# Mutating a nanobody against the sulfurtransferase GlpE

The target was thiosulfate sulfurtransferase GlpE from Clostridia, possibly a single domain of the protein: MFQIETISAKMLDYYVERSDAVIIDLRDPAAYRRGHVRNAVNIPYRELEEYLEKKQDQKYHFPKDKLLIFYCDRGGASMQAARSLARQGCRTRSVIGGFAAYRGRNLVRG

The starting binder was this nanobody (VHH): DVQLQESGGGLVQAGGSLRLSCAASGSILDLDSMGWWRQAPGKEREFVARIYDEFIWALADSVKGRFTISIDSAENTLALQMNRLKPEDTAVYYCFARGRGYYWGQGTQVTVSS

In silico complex, binder last:
């Protein structure tokens, strides 16, 4: 069985331009504003965690027809998020080494 | 520096529909997400819905299938379409937004009679 759960930080630049992928930044808003991958959607992990653990009576909608690429600061939280959403039927990837490993051309602020 | 104004609340019979709106003004380009929370008498404020973009949103389990959250980009307004309303949906509904900080509206009353 082939399971592709991760991608390198270098691949983020490729996915920024694709309409069939969504990049999700799991860091807190202050970190996101200081610098993030262009077009990344900021969903702080603490907002997501309780809901994914089914301890709350709410459900997220994530598109099933797009690749969801999660990154956090160093990679731990993004792996958990990617696995949780994969169990819900999404196609997901986690960025190895997180934002700390990103050296690409799509760094933006704001 | 972000102002939120709710509208569209009111009294409706069970099974009916209401559409809440939230107009955002000020530094709205800095917003990362918007949504709705509600508070019934004697209860804690509870999550109803949040939207991050046109593809990603969240709904409380109690309203999934009945409520729809959306953004009207032409009007910079957040909407909550509430269908098949139940007496349990009676509450003050608050618009919220997240950006540099958290911003809250003043609330709009929704009352569902049986």
């Amino acid at each position: 069985m082939f399971q592709i759960e991760t991608i390198s930080a270098k691949m983020l630049d490729y996915y920024v331009e694709r309409s069939d992928a969504v990049i999700i930044d799991l860091r807190d808003p202050a970190a996101y504003r200081r610098g993030h991958v262009r077009n990344a959607v900021n969903i702080p992990y603490r907002e997501l965690e309780e809901y994914l653990e089914k301890k709350q009576d709410q459900k997220y909608h994530f598109p099933k027809d797009k690749l969801l690429i999660f990154y956090c600061d160093r990679g731990g939280a993004s792996m958990q998020a990617a696995r949780s959403l994969a169990r819900q039927g999404c196609r997901t990837r986690s960025v190895i080494g997180g934002f700390a490993a990103y050296r690409g051309r799509n760094l933006v602020r704001g | 520096d972000v102002q939120l104004q709710e509208s569209g609340g009111g009294l409706v019979q069970a099974g009916g529909s209401l559409r809440l709106s939230c107009a955002a003004s000020g530094s709205i380009l800095d917003l990362d997400s918007m949504g709705w929370w509600r508070q019934a008498p004697g209860k804690e404020r509870e999550f109803v819905a949040r939207i991050y973009d046109e593809f990603i949103w969240a709904l409380a389990d109690s309203v999934k299938g009945r409520f729809t959250i959306s953004i009207d980009s032409a009007e910079n307004t957040l909407a909550l379409q509430m269908n098949r309303l139940k007496p349990e949906d009676t509450a003050v509904y608050y618009c919220f937004a997240r950006g540099r900080g958290y911003y809250w509206g003043q609330g709009t009353q929704v009352t569902v009679s049986s």

Residues are numbered sequentially along each chain, not by an antibody scheme. Every structure and binding outcome here was computed from modelled interfaces, and none was measured.

The site on the target included a strand running from Q58 to H61, nearby nonpolar residues I24, I43 and F62, and helical residues P29, R33 and E47. In the starting model, the nanobody's CDR2 ran along that strand, CDR1 met the target's R33, and CDR3 reached toward its P29, N42 and P44.

Each candidate was made from, and compared with, the best design up to that point, called the parent. Mutations always refer to nanobody residues.

## 1. Y52L/A58W

Judged against the parent, the Y52L/A58W candidate had a far looser predicted hold on the target. In CDR2, Y52 had rested against the target's I43 and Y60 and hydrogen-bonded to its E47 and Y60, while the small A58 also touched Y60. The candidate could not be placed reliably. Leucine cannot form tyrosine's side-chain hydrogen bonds, and tryptophan may have crowded Y60, so either mutation could have been responsible.

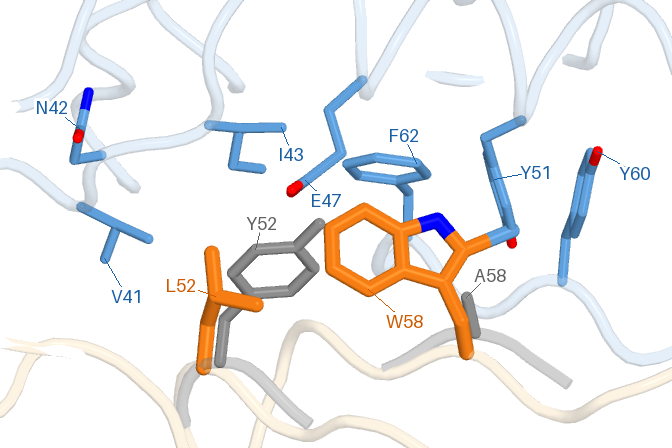
Y52L/A58W near the target's I43, E47 and Y60, with old side chains in gray, new ones in orange and target residues in blue. Dashes in these pictures mark polar contacts in a single prediction; only those that persist from model to model count as bonds in the text.

## 2. R98H

The computed outcome of R98H for engagement of the target was a large loss. R98, in CDR3, had lain against the target's P29 and P44, hydrogen-bonded to the backbone of N42 and formed a salt bridge with E47. Histidine gave no dependable model of the complex. Being shorter and mostly uncharged at neutral pH, it probably could not serve the same partners.

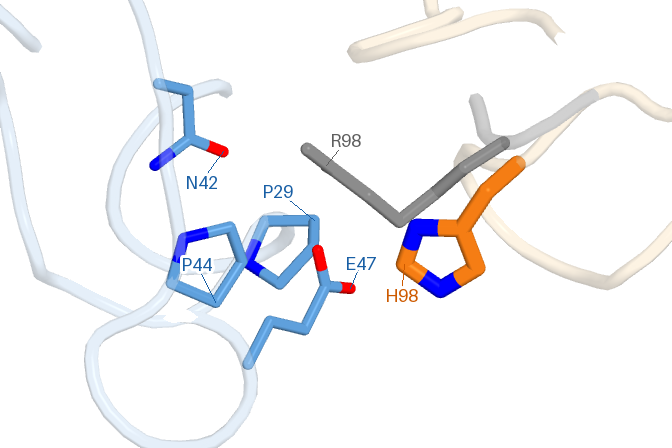
R98H with the target's P29, N42, P44 and E47.

## 3. I56K/W57S

I56K/W57S appeared to impair predicted binding severely. In CDR2, I56 had nestled among the target's I24, I43 and F62, while W57 lay against H61 and paired with it through the backbone. No trustworthy binding arrangement emerged. Placing a charge in a hydrophobic patch is usually costly, as is giving up a broad ring, but the paired mutations left the two effects unseparated.

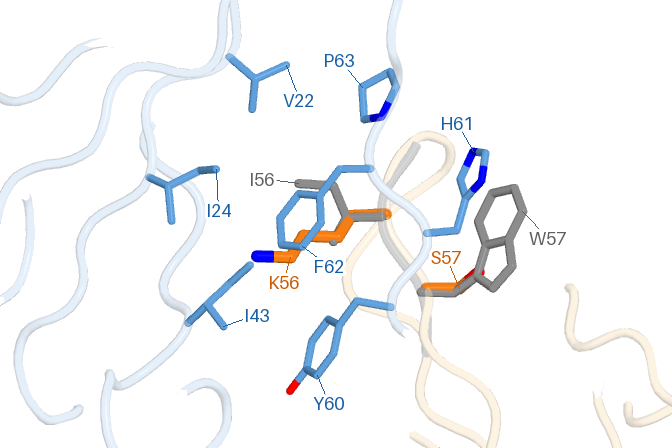
I56K/W57S laid onto the earlier design's pose, with the target's I24, I43, H61 and F62.

## 4. G99K

Introduced into the parent, G99K sharply weakened modelled binding. G99, in CDR3, had only grazed the target's R33, so lost contacts did not explain why the candidate's position became uncertain. Lysine may have been repelled by R33, or the loop may have needed glycine's flexibility to position the neighbouring R98.

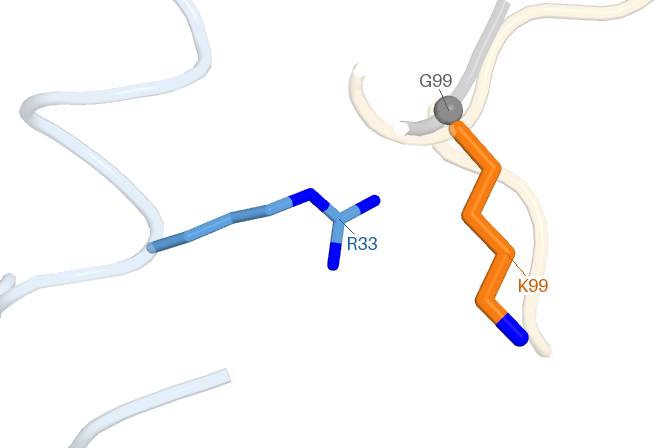
G99K laid onto the earlier design's pose, with the target's R33.

## 5. W57R

Predicted binding after W57R was far worse than that of the parent. This mutation changed W57 while leaving I56 intact, and again the complex could not be modelled with confidence. Arginine could in principle have kept the backbone hydrogen bond to the target's H61. The loss therefore suggested that the tryptophan side chain mattered, perhaps by covering H61 or steadying CDR2.

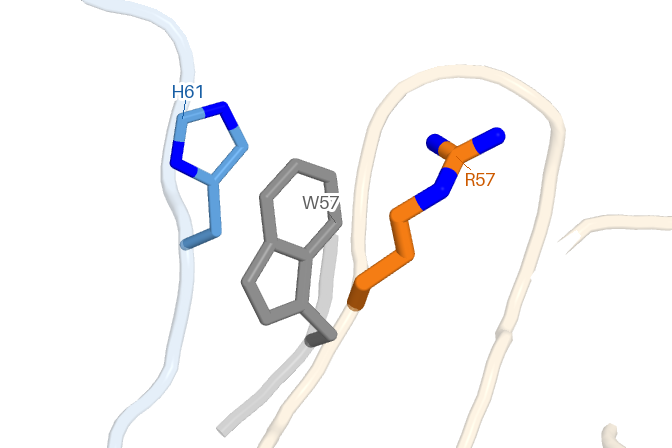
W57R with the target's H61.

## 6. L59I

For L59I, computed binding held about steady. L59, in CDR2, had formed a backbone-to-backbone hydrogen bond with the target's K59, and isoleucine kept it. Because that bond does not involve the side chain, a similar residue could plausibly stand in without adding anything. The parent was retained.

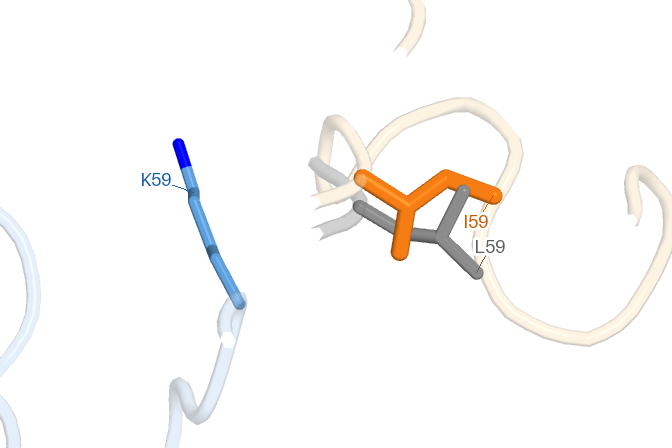
L59I with the target's K59.

## 7. R50K

Compared with the parent, R50K gave a firmer predicted grip. R50, in CDR2, had formed a salt bridge with the target's E47. Lysine preserved it and also hydrogen-bonded to and lay against the target's Y60. Its compact charged tip may have fitted between these residues better than arginine's broad guanidinium group. R50K was carried forward into the new parent.

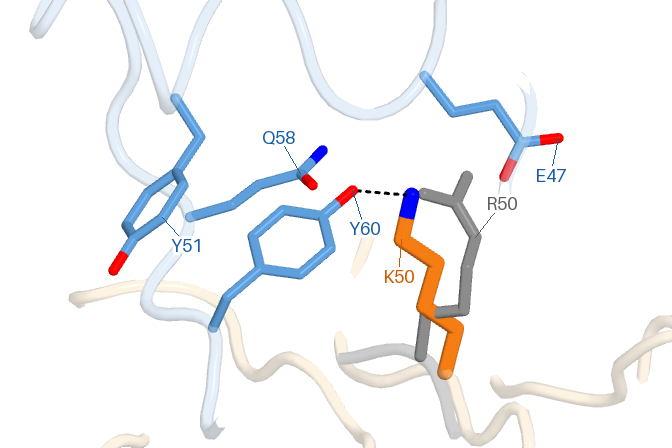
R50K with the target's E47, Q58 and Y60.

## 8. F55Q/R98F

The predicted result of F55Q/R98F was a steep loss of engagement. F55, in CDR2, had leaned on the target's P63 and K66. R98 had retained its earlier partners and, in this parent, had gained further hydrogen bonding to the target's N42. The candidate yielded no credible complex. Phenylalanine at 98 can supply neither charge nor side-chain hydrogen bonds, making it the likelier cause after R98H, though a contribution from F55Q could not be excluded.

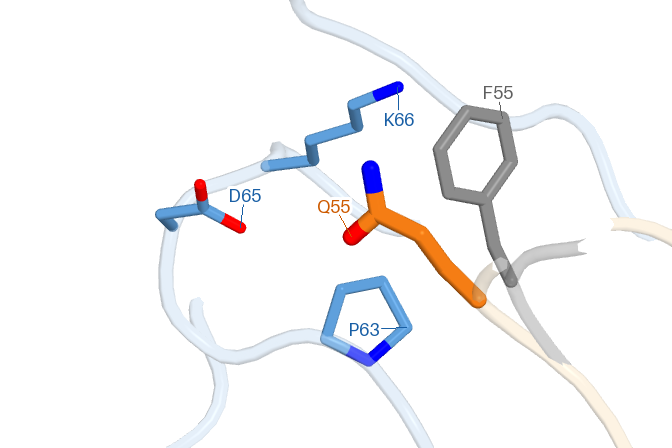
F55Q with the target's P63, D65 and K66.

## 9. R98T

R98T appeared to damage modelled binding badly. With threonine in place of arginine, the nanobody had no well-defined position on the target. Threonine can form hydrogen bonds, but it is short and neutral. Polarity alone seemed insufficient where arginine had stretched past the target's P29 and P44 and engaged both N42 and E47.

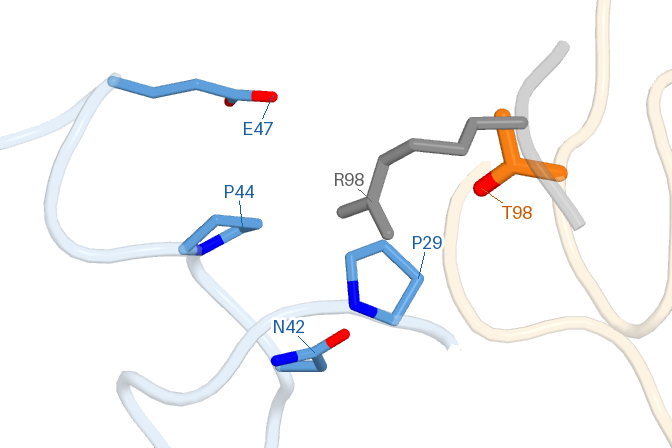
R98T with the target's P29, N42, P44 and E47.

## 10. W57L

Swapped into the parent, W57L greatly reduced predicted binding. Leucine kept the position hydrophobic, yet the resulting model was unreliable. With arginine also having failed, neither length nor nonpolar character seemed enough to replace tryptophan. Its large, flat ring was probably what suited the target's H61, although no other aromatic residue was tested.

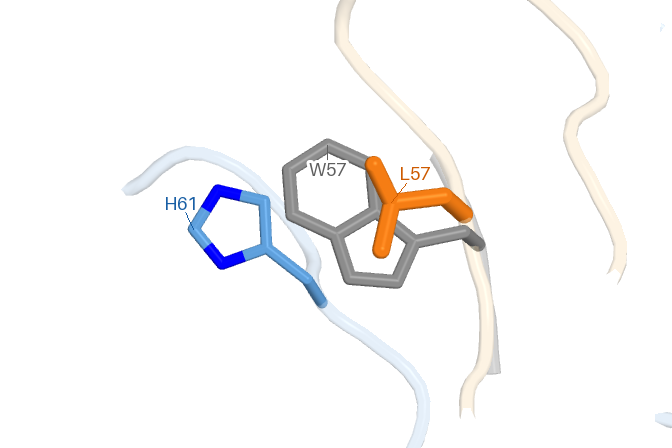
W57L with the target's H61.

## 11. F55Y

After F55Y, computed binding was better than the parent's. Tyrosine preserved phenylalanine's contacts with the target's P63 and K66, and a hydrogen bond appeared between the backbone of residue 55 and the target's H61. The added hydroxyl had no identified partner, so any benefit may have come indirectly, through a small adjustment of the loop. F55Y joined R50K in the parent.

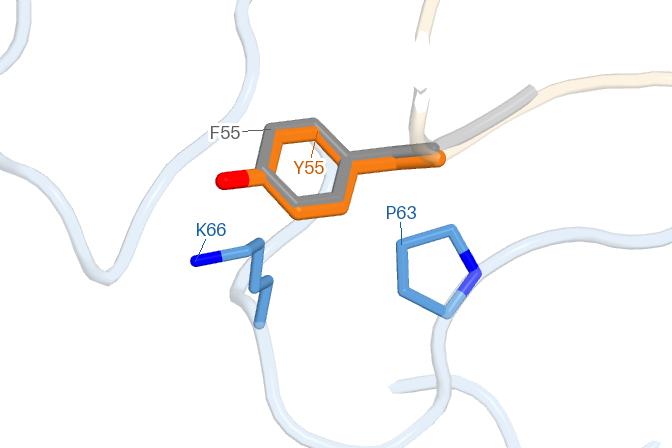
F55Y with the target's P63 and K66.

## 12. R98G

For R98G, predicted binding was much lower. Glycine removed the side chain that had connected CDR3 to the target's P29, N42, P44 and E47, and no convincing complex remained. Since glycine adds no bulk, the result pointed to lost interactions or a loosened loop, and argued against crowding as the common problem at this position.

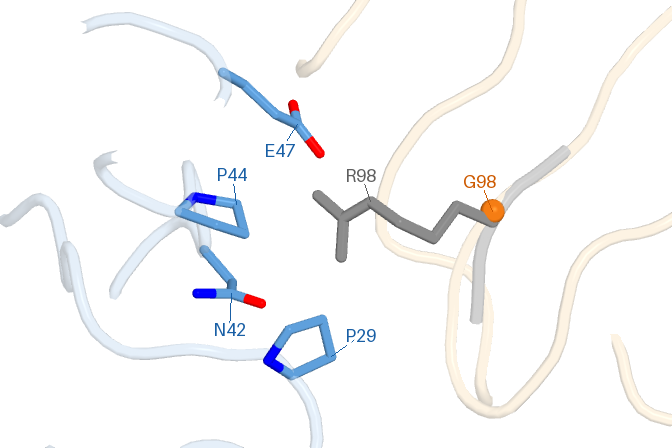
R98G laid onto the earlier design's pose, with the target's P29, N42, P44 and E47.

## 13. Y55N

Against the parent, Y55N had a modelled hold that was neither clearly firmer nor looser. Asparagine lost the backbone hydrogen bond to the target's H61, but stayed in contact with P63 and K66 and gained a hydrogen bond to K66. One polar interaction may have compensated for the other, and an aromatic ring seemed dispensable here. The parent kept Y55.

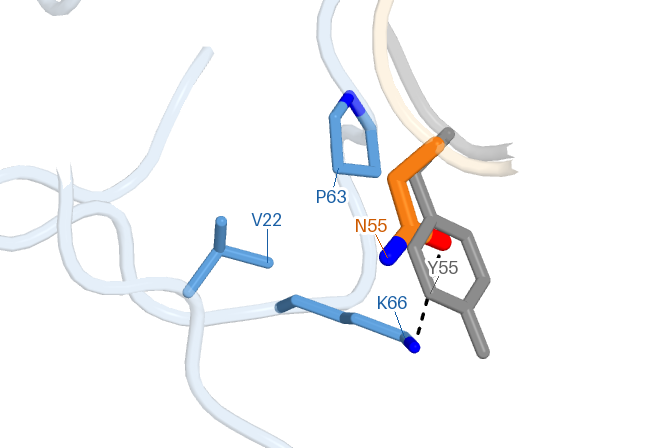
Y55N with the target's V22, P63 and K66.

## 14. D30S/D53N

The computed effect of D30S/D53N on engagement was an improvement. In the parent, D30 of CDR1 had held the target's R33 through a backbone hydrogen bond and a salt bridge, whereas S30 made no lasting contact. In CDR2, residue 53 only brushed the target's V41, before and after. The nanobody's K50 also lost a hydrogen bond to the target's Q58 that had been present in the parent.

These contacts did not explain the gain. Both mutations removed a negative charge, which may have eased burial or altered the loops, but neither was tested alone. Both were carried forward.

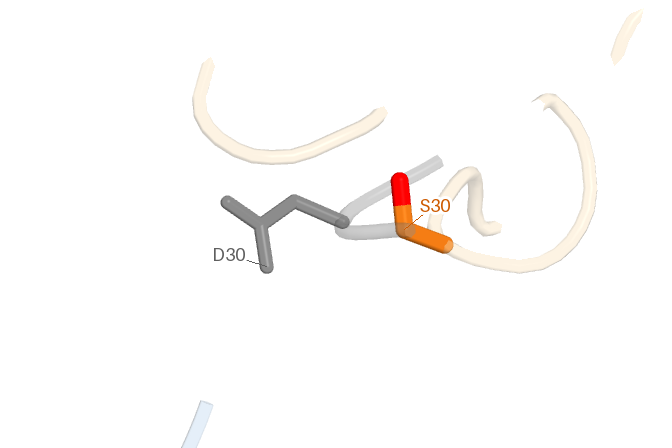
D30S, with the old binder laid onto the new pose and no target residue close enough to be drawn.

## 15. L59Q/R98K

L59Q/R98K appeared to impair predicted binding. Q59 preserved the backbone pairing with the target's K59. K98 kept the salt bridge to the target's E47 and the contact with P29, but lost P44 and the hydrogen bonds to N42. It also shed arginine's close approach to the like-charged R33 of the target, without a net benefit.

The contact changes pointed to R98K, although the pair was not separated. The drop was milder than with the other replacements at 98, suggesting that a long positive side chain did part of the job and arginine's guanidinium group did the rest.

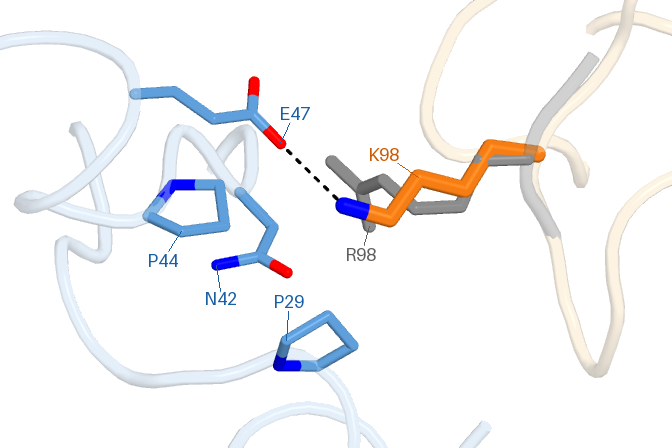
R98K with the target's P29, N42, P44 and E47.

## 16. R98G

Placed in the updated parent, R98G heavily impaired computed binding. This time the complex could be modelled, and G98 had no persistent contact with the target. The nanobody's K50 also lost both its hydrogen bond and its packing with the target's Y60. R98 and K50 had shared the target's E47 as a partner, so removing the arginine may have unsettled that wider network.

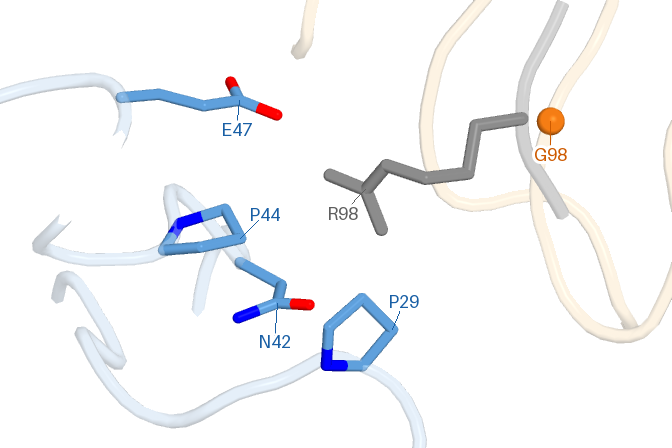
R98G with the target's P29, N42, P44 and E47.

## 17. Y55F

Modelled binding after Y55F was on par with that of the parent. Phenylalanine kept the contacts with the target's P63 and K66 and lost the backbone hydrogen bond to H61. This reversed the mutation of candidate 11 without clearly reversing its gain, so tyrosine's advantage may have been modest or dependent on the surrounding sequence. Y55 stayed in the parent.

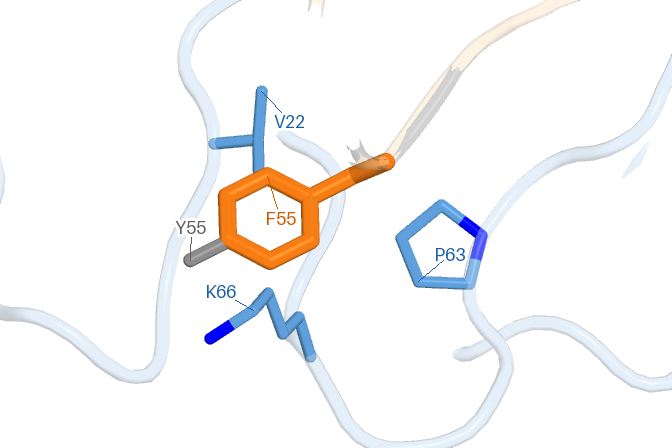
Y55F with the target's V22, P63 and K66.

## 18. Y52S

For Y52S, predicted binding fell a long way. Y52 had lain against the target's V41, I43 and Y60 while hydrogen-bonding to E47 and Y60, and without it the nanobody's placement was uncertain. Serine has a hydroxyl but lacks the ring that fills the space and carries that group outward. Together with candidate 1, this suggested a need for both bulk and polar reach.

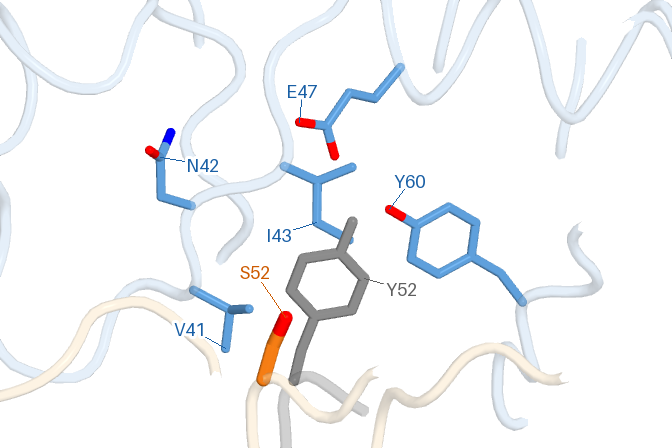
Y52S with the target's V41, I43, E47 and Y60.

## 19. K50R

Set against the parent, K50R had a looser predicted hold. Arginine kept the salt bridge to the target's E47 but gave up the hydrogen bond and packing with Y60. Elsewhere, the nanobody gained a backbone hydrogen bond from S30 to the target's R33, a salt bridge from D61 to the target's K59, and contact between K64 and the target's Q58. These additions did not compensate. The reversal agreed with candidate 7 and supported Y60 contact as the source of lysine's advantage, so K50 was retained.

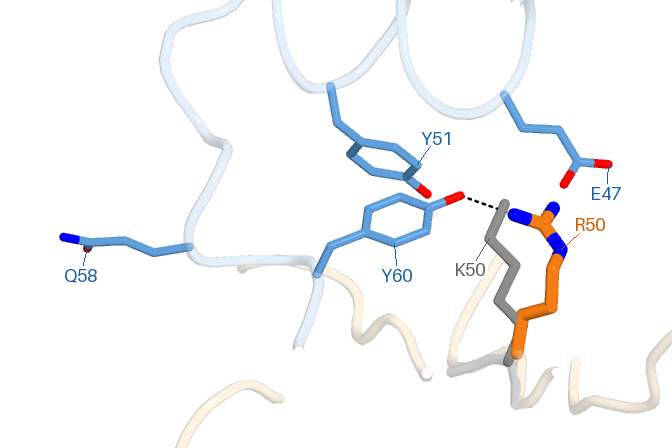
K50R with the target's E47, Q58 and Y60.

## The resulting design

The best design was candidate 14, carrying D30S/R50K/D53N/F55Y. Its interface was modelled with confidence, and its predicted binding was far better than that of the starting nanobody.

Final sequence: DVQLQESGGGLVQAGGSLRLSCAASGSILSLDSMGWWRQAPGKEREFVAKIYNEYIWALADSVKGRFTISIDSAENTLALQMNRLKPEDTAVYYCFARGRGYYWGQGTQVTVSS

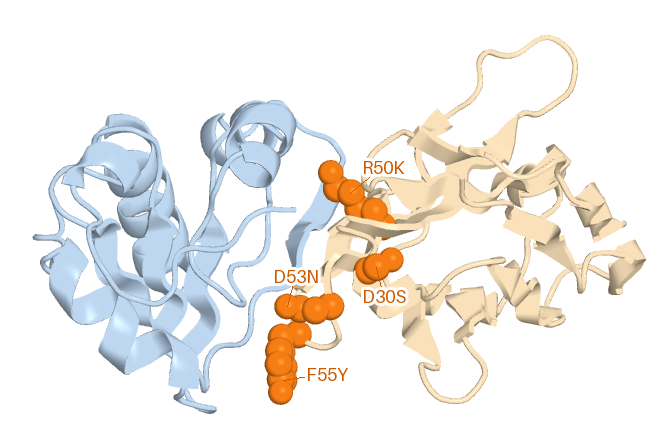
The whole final complex, with the target in pale blue, the binder in pale orange and side chains that differ from the start as orange spheres.

## What the target wants from a binder

The predictions favored a network around the target's E47 and Y60, supplied by lysine at binder position 50, tyrosine at 52 and arginine at 98. Lysine suited 50 because it apparently engaged both residues, while arginine suited 98, where it also reached the target's P29, N42 and P44. The two positive residues were not interchangeable.

Along the target's strand, the models favored tryptophan at 57 against H61 and retained backbone pairing through binder residues 57, 59 and 61. Hydrophobic I56 and small A58 were worth preserving, though each was changed only alongside another residue. The nanobody's D32 salt bridge to the target's R33 and its F47 contact with Q58 persisted but went untested.

There was more freedom at 55, where tyrosine, phenylalanine and asparagine performed comparably, and at 59, which accepted isoleucine. Neutral residues at 30 and 53 were favored as a pair, for reasons that remained unclear. The predictions argued most strongly against shortening or neutralizing R98, stripping the ring from Y52 or W57, and placing lysine at 99 beside the target's R33.